Fitting an antibody to a mixed polar and hydrophobic surface

The site on this target, a 2'-5' RNA ligase family protein from a candidate division Zixibacteria bacterium, mixes carboxylates, arginines and glutamines with exposed hydrophobic side chains, mostly on helices. An antibody Fv has to cover the hydrophobic parts while replacing the water it strips from the polar ones. All structures and binding effects here are computed estimates, and none has been tested experimentally.

Target sequence: MYGIVSELPDPYYQIVEDIWDELERECGLSGIKAAPIPHFSWHVAEQYDINKSAQIIEELASGTSPFRVRTGGIAVFTGENPIIQIPVVRTGEINSLHERIWNAIQPAAKNMVEDFESAHWIPHISLAYPDVDRDNLNCAMQLLAFRDFRWHFNINSISLIGNEIDHEAERVFKIEFGK

Starting Fv: VH: QVQLQESGPGLVAPSQSLSITCTVSGFSLTIYGVNWVRQPPGKGLEWLGMITSKGKTKYNSALKSRLSISKDNSKSQVFLKMNSLHTDDTARYYCARGLVRTLAYWGQGTTVTVSS VL: DIVLTQSPASLSASVGETVTITCRASGNIGYRLAWYQQKQGKSPQLLVYYARLLGDGVPSRFSGSGSGTQYSLKINSLQPDDFGSYYCQHYSKEYTFGGGTKLEIK

This is the structural model for those sequences.
Amino acid sequence: MYGIVSELPDPYYQIVEDIWDELERECGLSGIKAAPIPHFSWHVAEQYDINKSAQIIEELASGTSPFRVRTGGIAVFTGENPIIQIPVVRTGEINSLHERIWNAIQPAAKNMVEDFESAHWIPHISLAYPDVDRDNLNCAMQLLAFRDFRWHFNINSISLIGNEIDHEAERVFKIEFGK
Amino acid sequence: QVQLQESGPGLVAPSQSLSITCTVSGFSLTIYGVNWVRQPPGKGLEWLGMITSKGKTKYNSALKSRLSISKDNSKSQVFLKMNSLHTDDTARYYCARGLVRTLAYWGQGTTVTVSS
Amino acid sequence: DIVLTQSPASLSASVGETVTITCRASGNIGYRLAWYQQKQGKSPQLLVYYARLLGDGVPSRFSGSGSGTQYSLKINSLQPDDFGSYYCQHYSKEYTFGGGTKLEIK
Repeated sequence: MYGIVSELPDPYYQIVEDIWDELERECGLSGIKAAPIPHFSWHVAEQYDINKSAQIIEELASGTSPFRVRTGGIAVFTGENPIIQIPVVRTGEINSLHERIWNAIQPAAKNMVEDFESAHWIPHISLAYPDVDRDNLNCAMQLLAFRDFRWHFNINSISLIGNEIDHEAERVFKIEFGK
Repeated sequence: QVQLQESGPGLVAPSQSLSITCTVSGFSLTIYGVNWVRQPPGKGLEWLGMITSKGKTKYNSALKSRLSISKDNSKSQVFLKMNSLHTDDTARYYCARGLVRTLAYWGQGTTVTVSS
Repeated sequence: DIVLTQSPASLSASVGETVTITCRASGNIGYRLAWYQQKQGKSPQLLVYYARLLGDGVPSRFSGSGSGTQYSLKINSLQPDDFGSYYCQHYSKEYTFGGGTKLEIK
């Protein structure tokens, strides 16, 4: 499973890493560490043609200036395997880049995840999954709910990250925006 | 409201053991860990160690052989024990709770004097 | 463990001045640095965390900066209530404090 993502800038990258460590230490949640790169995703698929994806993203990124992203609060995607996450606000700039990535990346992607389509997309930074259950959910929410997750930061890059089955996720490429 | 309060012996003789109790309110020890920090008179702050919500401990490596941290979740209490006291262990002792890894909530501290 | 060298050890300044206190780490701490203020007879209070983020209720005249091994706390337009001691702390591996900076009224 692979994703076209933006990685969090400093110091938010380190803050999320330390939240992941705290959730493991205090609540026993460690599943997120299969993908140990703090990010939010634009597009997700089982596979990408790496060279074709890199060419597409290089062209998009060269025409994109760094811009401000905002987050708001803490939230849970419900279901049998809940996801604890920080929602990213869908501003005009976020929506515009998302649409451009989706329109351009289709020929390079195989078995796309439809939840990332614009009509359904809720951009987010994952804090815990897939090991959230009835025994540990309360611990995680008590640990997190009283913190300030109204962040703002500039993003300046798009990465391809992911892994084959039973491998830790890796950064395949990282491409910086234009100026 | 998050509160922490230290209670200790005040005066202790060298070579004996120190025991300090941190009583907490406004949060659960089953969810949050607690840290210990000391400050000798006129000197800086020194981290001593911590205990996690699950009862795992970490200690300042320079003091590890003399320190023991434990807790009683039902009493909302954390305990610091330090063995083989020296006069250099005279300090104000604090307990503190983190926000992520920073120490955002502090008790008022308790002074321990090690003197013959 | 990583050692913090804080400078200056003491500093005299007047109300309304701008001062900068520095903290140098013996190894990369990856923004995992906090600043604390301690007024005489009081417990430490968090000012800055992750090198640059202000704690709750901390006035915007305080600011943190730096990366890698070099970090600074800047106080603009000093107020009478700002005099006291300042400590940096890293939490990259163990938790270690700097030696402190005493800020005195001139």

Numbering is sequential along each chain, and residues without a heavy-chain or light-chain label belong to the target. Initially, the light chain lies along the target from Asp10 to Asp18, while the heavy chain reaches Glu26, Gln142 and Leu143. Each design is built on and compared with the baseline, the best design up to that point.

1. Aspartate goes in place of heavy-chain Thr52, which grazes target Arg25 and Glu26, and tyrosine in place of heavy-chain Ser53, which hydrogen-bonds to Glu26. The design is predicted to bind worse, and the starting Fv remains the baseline. No reliable complex emerges. A carboxylate could repel Glu26, or the ring could crowd it.

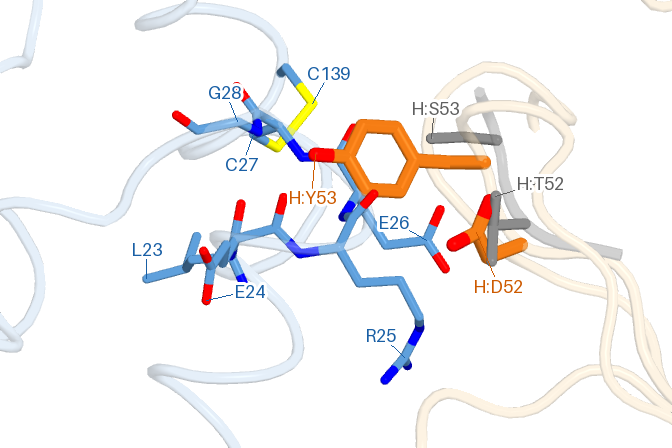
Heavy-chain Asp52 and Tyr53 are overlaid on the earlier pose near target Arg25 and Glu26, with old side chains gray, new ones orange and the target blue. These views use one predicted model apiece and draw its polar contacts as dashes; the description keeps to bonds found in a majority of the models.

2. Threonine is tried in place of heavy-chain Lys54, which rests against target Glu26 in CDR-H2. Superior by the score, this design becomes the baseline. Heavy-chain Thr54 and Thr52 now both hydrogen-bond to Glu26, and heavy-chain Lys56 meets Arg25, although heavy-chain Ser53 loses a bond to Glu26 and heavy-chain Ile31 leaves Gln142. A short hydroxyl side chain seems to suit this carboxylate better than a long, flexible cation that forms no salt bridge.

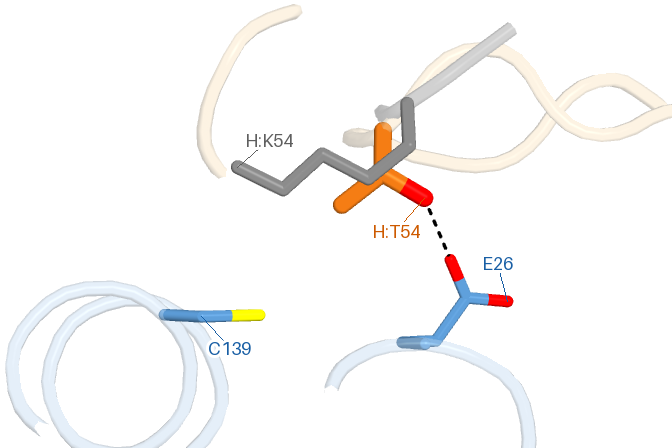
Threonine replaces heavy-chain Lys54 near target Glu26 and Cys139, with the old binder overlaid on the new pose.

3. This design has leucine in place of heavy-chain Ile31, which contacts target Phe146, and tryptophan in place of heavy-chain Arg101, which sits near the like charge of Arg25. It also has glutamate in place of light-chain Tyr31, which hydrogen-bonds to Asp10 and covers Pro11 and Gln14. Predicted binding is far worse, so all three are dropped. The docking is uncertain; an acid facing Asp10 is one plausible cause.

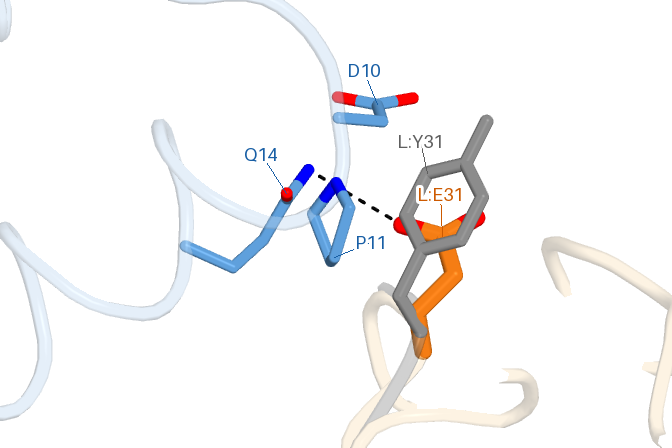
Glutamate replaces light-chain Tyr31 beside target Asp10, Pro11 and Gln14.

4. Glycine comes in place of heavy-chain Tyr32, in faint contact with target Phe146, and proline in place of heavy-chain Thr54, a hydrogen-bond partner of Glu26. The pair is far inferior by the score and is discarded. No dependable pose is found. Proline has neither a hydroxyl nor a backbone NH to offer Glu26, and glycine may loosen CDR-H1.

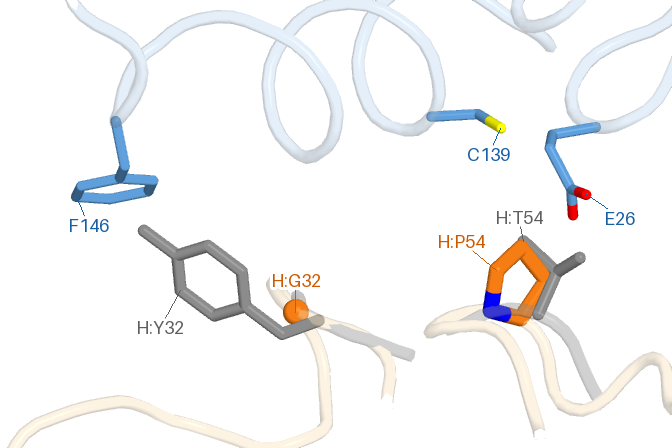
Heavy-chain Pro54 and Gly32 are shown with target Glu26, Cys139 and Phe146.

5. Serine appears in place of both heavy-chain Ile31, which lies against target Phe146, and heavy-chain Thr52, which touches and hydrogen-bonds to Glu26. The design is predicted to bind better and becomes the baseline. Heavy-chain Ser31 keeps the Phe146 contact and adds a hydrogen bond to Gln142, while heavy-chain Ser52 retains the bond to Glu26. Pairing a hydroxyl with the glutamine amide may explain the gain, though the substitutions are not tested separately.

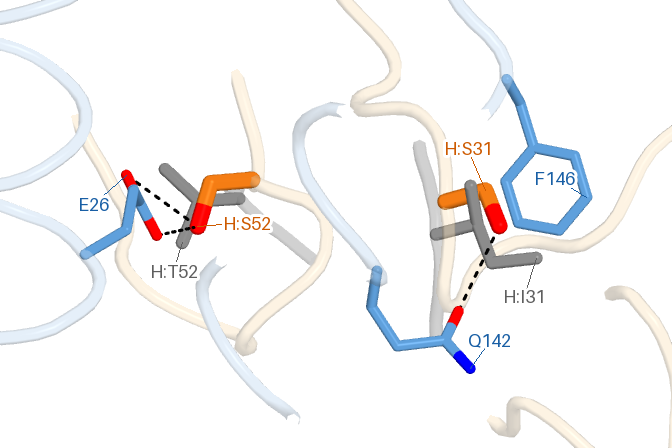
Heavy-chain Ser31 and Ser52 are shown with target Glu26, Gln142 and Phe146.

6. Isoleucine is put in place of heavy-chain Thr30, which only brushes target Gln142. The score is essentially unchanged, and the baseline keeps threonine. The isoleucine does settle against Gln142, but a little nonpolar contact with a polar side chain apparently adds little.

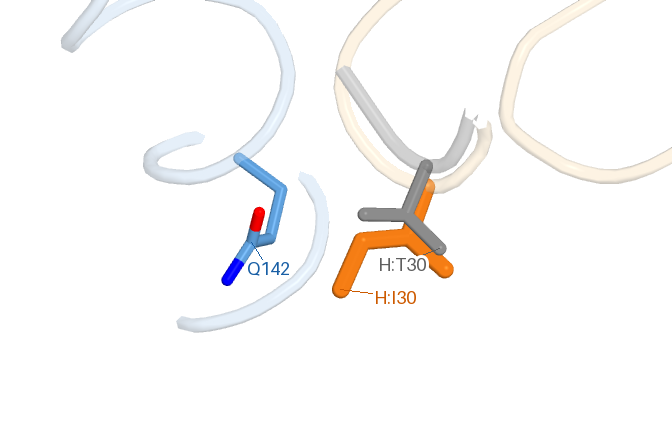
Isoleucine replaces heavy-chain Thr30 next to target Gln142.

7. Tyrosine goes in place of heavy-chain Lys56, which leans on target Arg25 and Glu26, and threonine in place of light-chain Gly30, which skims Gln14. Asparagine goes in place of light-chain Arg32, which touches Gln14 and forms salt bridges with Glu17 and Asp18. The design is predicted to bind far worse, and the baseline stands. The model cannot place it with confidence, perhaps because two positive charges have gone from beside target acids.

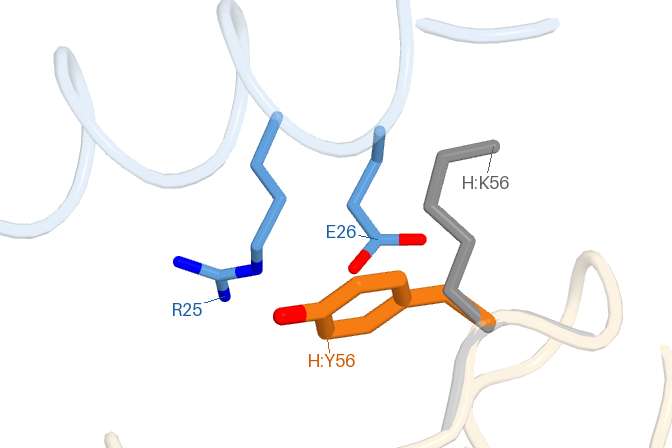
Heavy-chain Tyr56 is overlaid on the earlier pose by target Arg25 and Glu26.

8. Here there is valine in place of heavy-chain Thr30, at the edge of target Gln142, and glycine in place of light-chain Leu53, which covers Pro11 and Tyr12. By the score this is far inferior, and neither is kept. No convincing complex forms. Since the similar isoleucine is tolerated at heavy-chain position 30, the likelier cause is glycine leaving the two target rings uncovered.

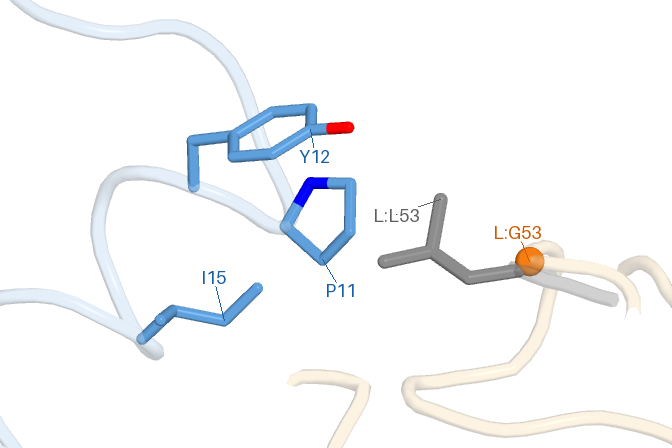
Light-chain Gly53 is overlaid on the earlier pose by target Pro11, Tyr12 and Ile15.

9. Phenylalanine goes in place of heavy-chain Tyr32, which by now lies against target Phe146 and hydrogen-bonds to its backbone. Lysine goes in place of light-chain Gly30, near Gln14, and leucine in place of light-chain Tyr31, which contacts Asp10, Pro11 and Gln14 and hydrogen-bonds to Asp10. The design is superior by the score, and all three enter the baseline. Phenylalanine and leucine keep the packing without those hydrogen bonds, suggesting that the tyrosine hydroxyls are dispensable; the lysine hardly reaches Gln14. Heavy-chain Thr30 and Ser31 gain bonds to Gln142, and heavy-chain Thr54 packs against Glu26, while light-chain Arg32 packs less closely on Asp18. No single substitution can be credited.

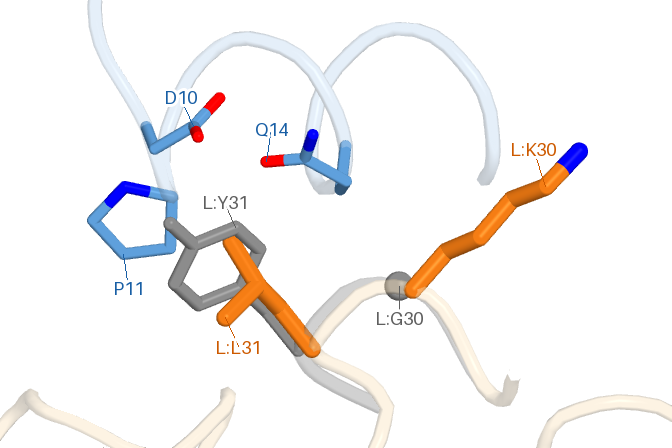
Light-chain Leu31 and Lys30 are shown with target Asp10, Pro11 and Gln14.

10. Isoleucine is tried in place of heavy-chain Thr30, now hydrogen-bonded to target Gln142, with aspartate in place of heavy-chain Leu99, which has no lasting target contact. Predicted to bind better, this becomes the baseline. The isoleucine trades the hydrogen bond for packing, and heavy-chain Thr54 gains a backbone bond to Glu26. Isoleucine alone was neutral on an earlier baseline, so the aspartate may act indirectly through CDR-H3. It stays clear of the target, however, and the contacts do not settle the cause.

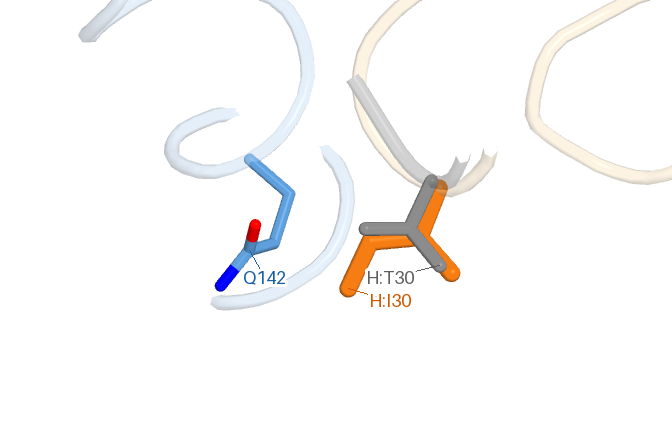
Heavy-chain Ile30 stands in place of threonine beside target Gln142.

11. Arginine goes in place of heavy-chain Ile30, on target Gln142, and methionine in place of light-chain Leu31, on Asp10, Pro11 and Gln14. Glutamine goes in place of light-chain Arg32, the salt-bridge partner of Glu17 and Asp18. The result is far inferior by the score and is set aside. Its pose is unreliable; a neutral amide's inability to balance two carboxylates is a likely contributor.

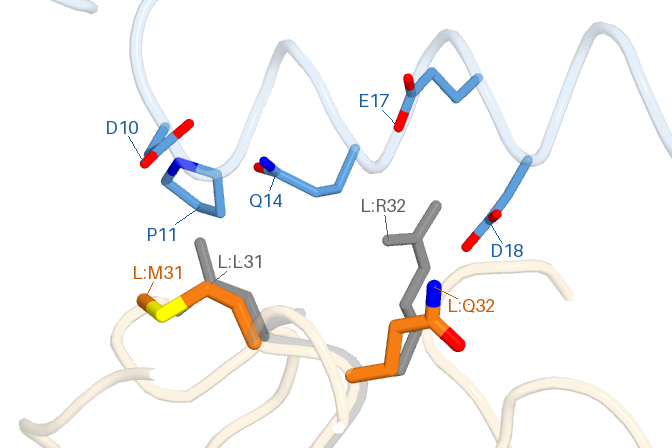
Light-chain Gln32 and Met31 are overlaid on the earlier pose by target Asp10, Pro11, Gln14, Glu17 and Asp18.

12. In CDR-L2, tyrosine comes in place of light-chain Arg52, now just grazing target Asp10, and lysine in place of light-chain Leu53, over Pro11 and Tyr12. Predicted binding is much worse, leaving the baseline unchanged. The model finds no firm placement. Lysine probably suits this nonpolar patch poorly, and losing the positive charge near Asp10 may also cost something.

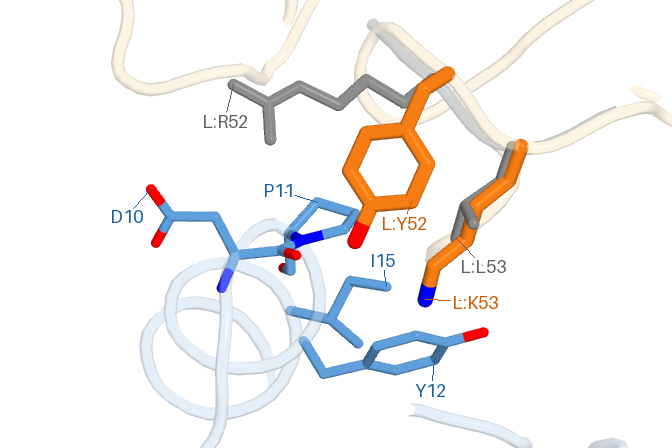
Light-chain Lys53 and Tyr52 are overlaid on the earlier pose by target Asp10, Pro11, Tyr12 and Ile15.

13. This design carries isoleucine in place of heavy-chain Phe32, which lies on target Phe146 and Arg147, and lysine in place of heavy-chain Ser53, which lightly touches Glu26 and Leu143. It is far inferior by the score and is not kept. The lysine packs against Glu26 and Leu143 without forming a salt bridge, and the isoleucine makes no lasting contact. Heavy-chain Ile30 also leaves Gln142, and heavy-chain Ser31 loses its bond to that residue's backbone. Either the missing ring or the longer lysine could be unseating CDR-H1.

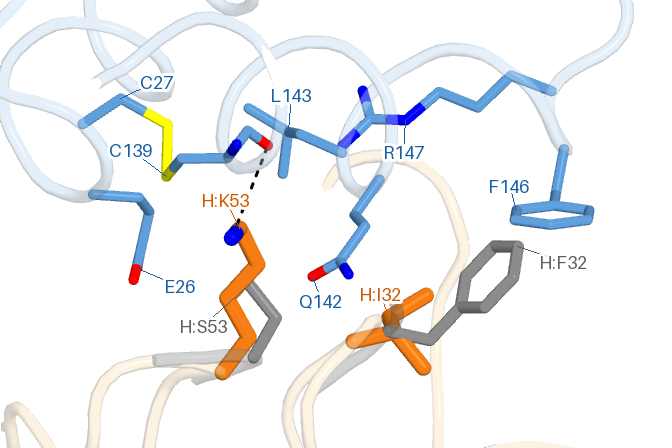
Heavy-chain Lys53 and Ile32 are shown with target Glu26, Gln142, Leu143, Phe146 and Arg147.

14. Methionine goes in place of heavy-chain Ser31, which hydrogen-bonds to target Gln142, and aspartate in place of heavy-chain Lys56, which lies along Arg25 and bonds to its backbone. Histidine goes in place of light-chain Tyr50, which spans Pro11, Gln14, Ile15 and Asp18 and hydrogen-bonds to the last. The design is predicted to bind far worse, so the baseline holds. No trustworthy pose results, and with three hydrogen-bonding residues changed, the cause cannot be assigned.

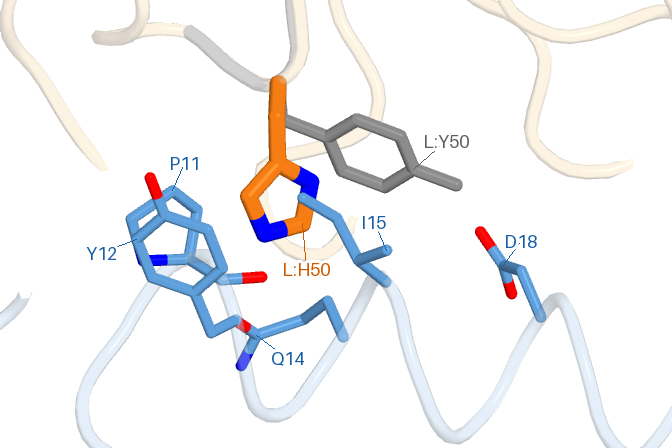
Light-chain His50 is overlaid on the earlier pose by target Pro11, Gln14, Ile15 and Asp18.

15. The only substitution is asparagine in place of light-chain Arg32, which touches target Gln14 and pairs with Glu17 and Asp18. It is far inferior by the score, and arginine stays. This change alone leaves the docking uncertain. Asparagine is short and neutral, so the site apparently needs arginine's reach and charge, a loss that could also account for designs 7 and 11.

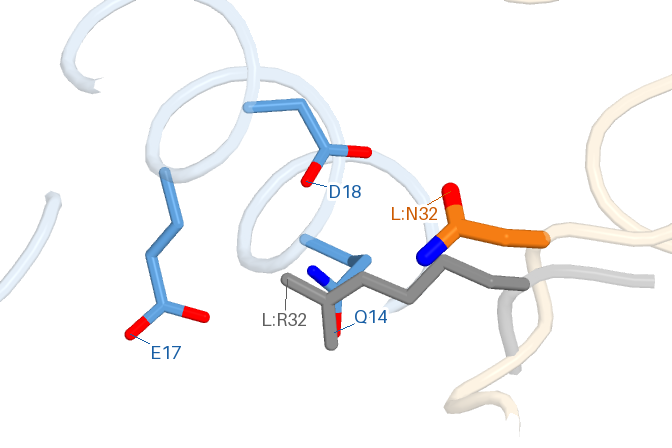
Asparagine replaces light-chain Arg32 by target Gln14, Glu17 and Asp18.

16. Leucine comes in place of heavy-chain Phe32, on target Phe146 and Arg147, and glutamate in place of light-chain Lys30, at the fringe of Gln14. Arginine comes in place of light-chain Leu53, on Pro11 and Tyr12. This design is predicted to bind much worse and is dropped. It has no credible pose. Losing the aromatic ring, adding an acid near an acidic helix and putting charge on a nonpolar patch could each contribute.

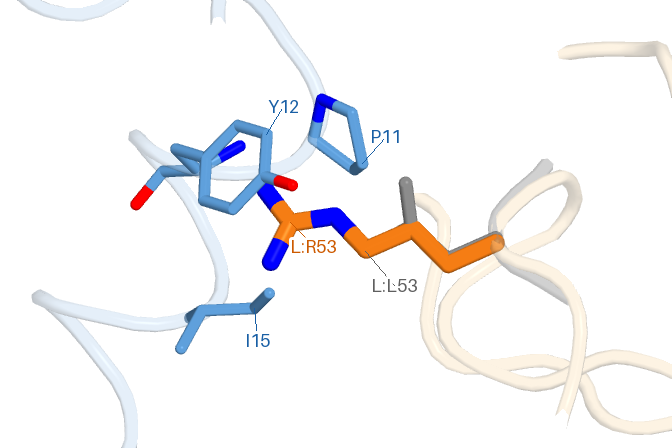
Light-chain Arg53 is overlaid on the earlier pose by target Pro11, Tyr12 and Ile15.

17. Aspartate goes in place of light-chain Tyr50, which covers target Pro11, Gln14 and Ile15 and hydrogen-bonds to Asp18. By the score the design is far inferior, and tyrosine is retained. The complex is no longer modelled with confidence. Aspartate presumably covers too little of the helix and sets a like charge against Asp18.

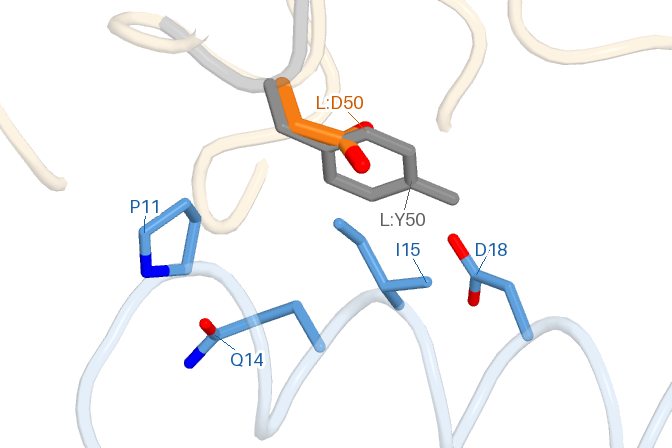
Light-chain Asp50 is overlaid on the earlier pose by target Pro11, Gln14, Ile15 and Asp18.

The best design overall is design 10, which has a confidently modelled interface and is predicted to bind far better than the starting Fv. It carries heavy-chain Ile30, Ser31, Phe32, Ser52, Thr54 and Asp99, with light-chain Lys30 and Leu31.

Its sequence: VH: QVQLQESGPGLVAPSQSLSITCTVSGFSLISFGVNWVRQPPGKGLEWLGMISSTGKTKYNSALKSRLSISKDNSKSQVFLKMNSLHTDDTARYYCARGDVRTLAYWGQGTTVTVSS VL: DIVLTQSPASLSASVGETVTITCRASGNIKLRLAWYQQKQGKSPQLLVYYARLLGDGVPSRFSGSGSGTQYSLKINSLQPDDFGSYYCQHYSKEYTFGGGTKLEIK

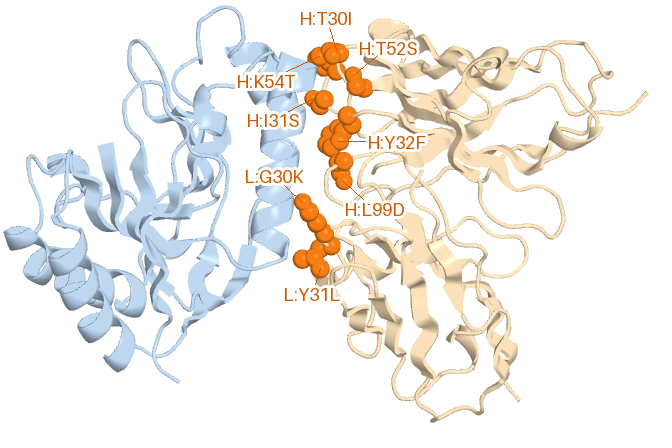
The whole final complex has the target in pale blue, the binder in pale orange and side chains that differ from the start as orange spheres.

On the light chain, the predictions favor Arg32 for its long cationic reach to target Glu17 and Asp18, and Tyr50 for a broad ring across the helix with a hydroxyl for Asp18. Single substitutions support both. Combined substitutions suggest nonpolar cover for the Pro11 region, supplied by light-chain Leu31 and Leu53.

On the heavy chain, they favor small hydroxyl side chains: Ser52 and Thr54 at target Glu26, and Ser31 at Gln142. Of these, only Thr54 is tested alone. More tentatively, they favor an aromatic ring at heavy-chain position 32 against Phe146 and Arg147, and keeping heavy-chain Lys56 along Arg25.

The changes to avoid, by these predictions, are neutralizing light-chain Arg32 and replacing light-chain Tyr50 with a small acid. The combined designs also argue against other acids facing the target's carboxylates, glycine or charge at light-chain position 53, and bulk or proline at heavy-chain positions 53 and 54, respectively, where CDR-H2 meets Glu26.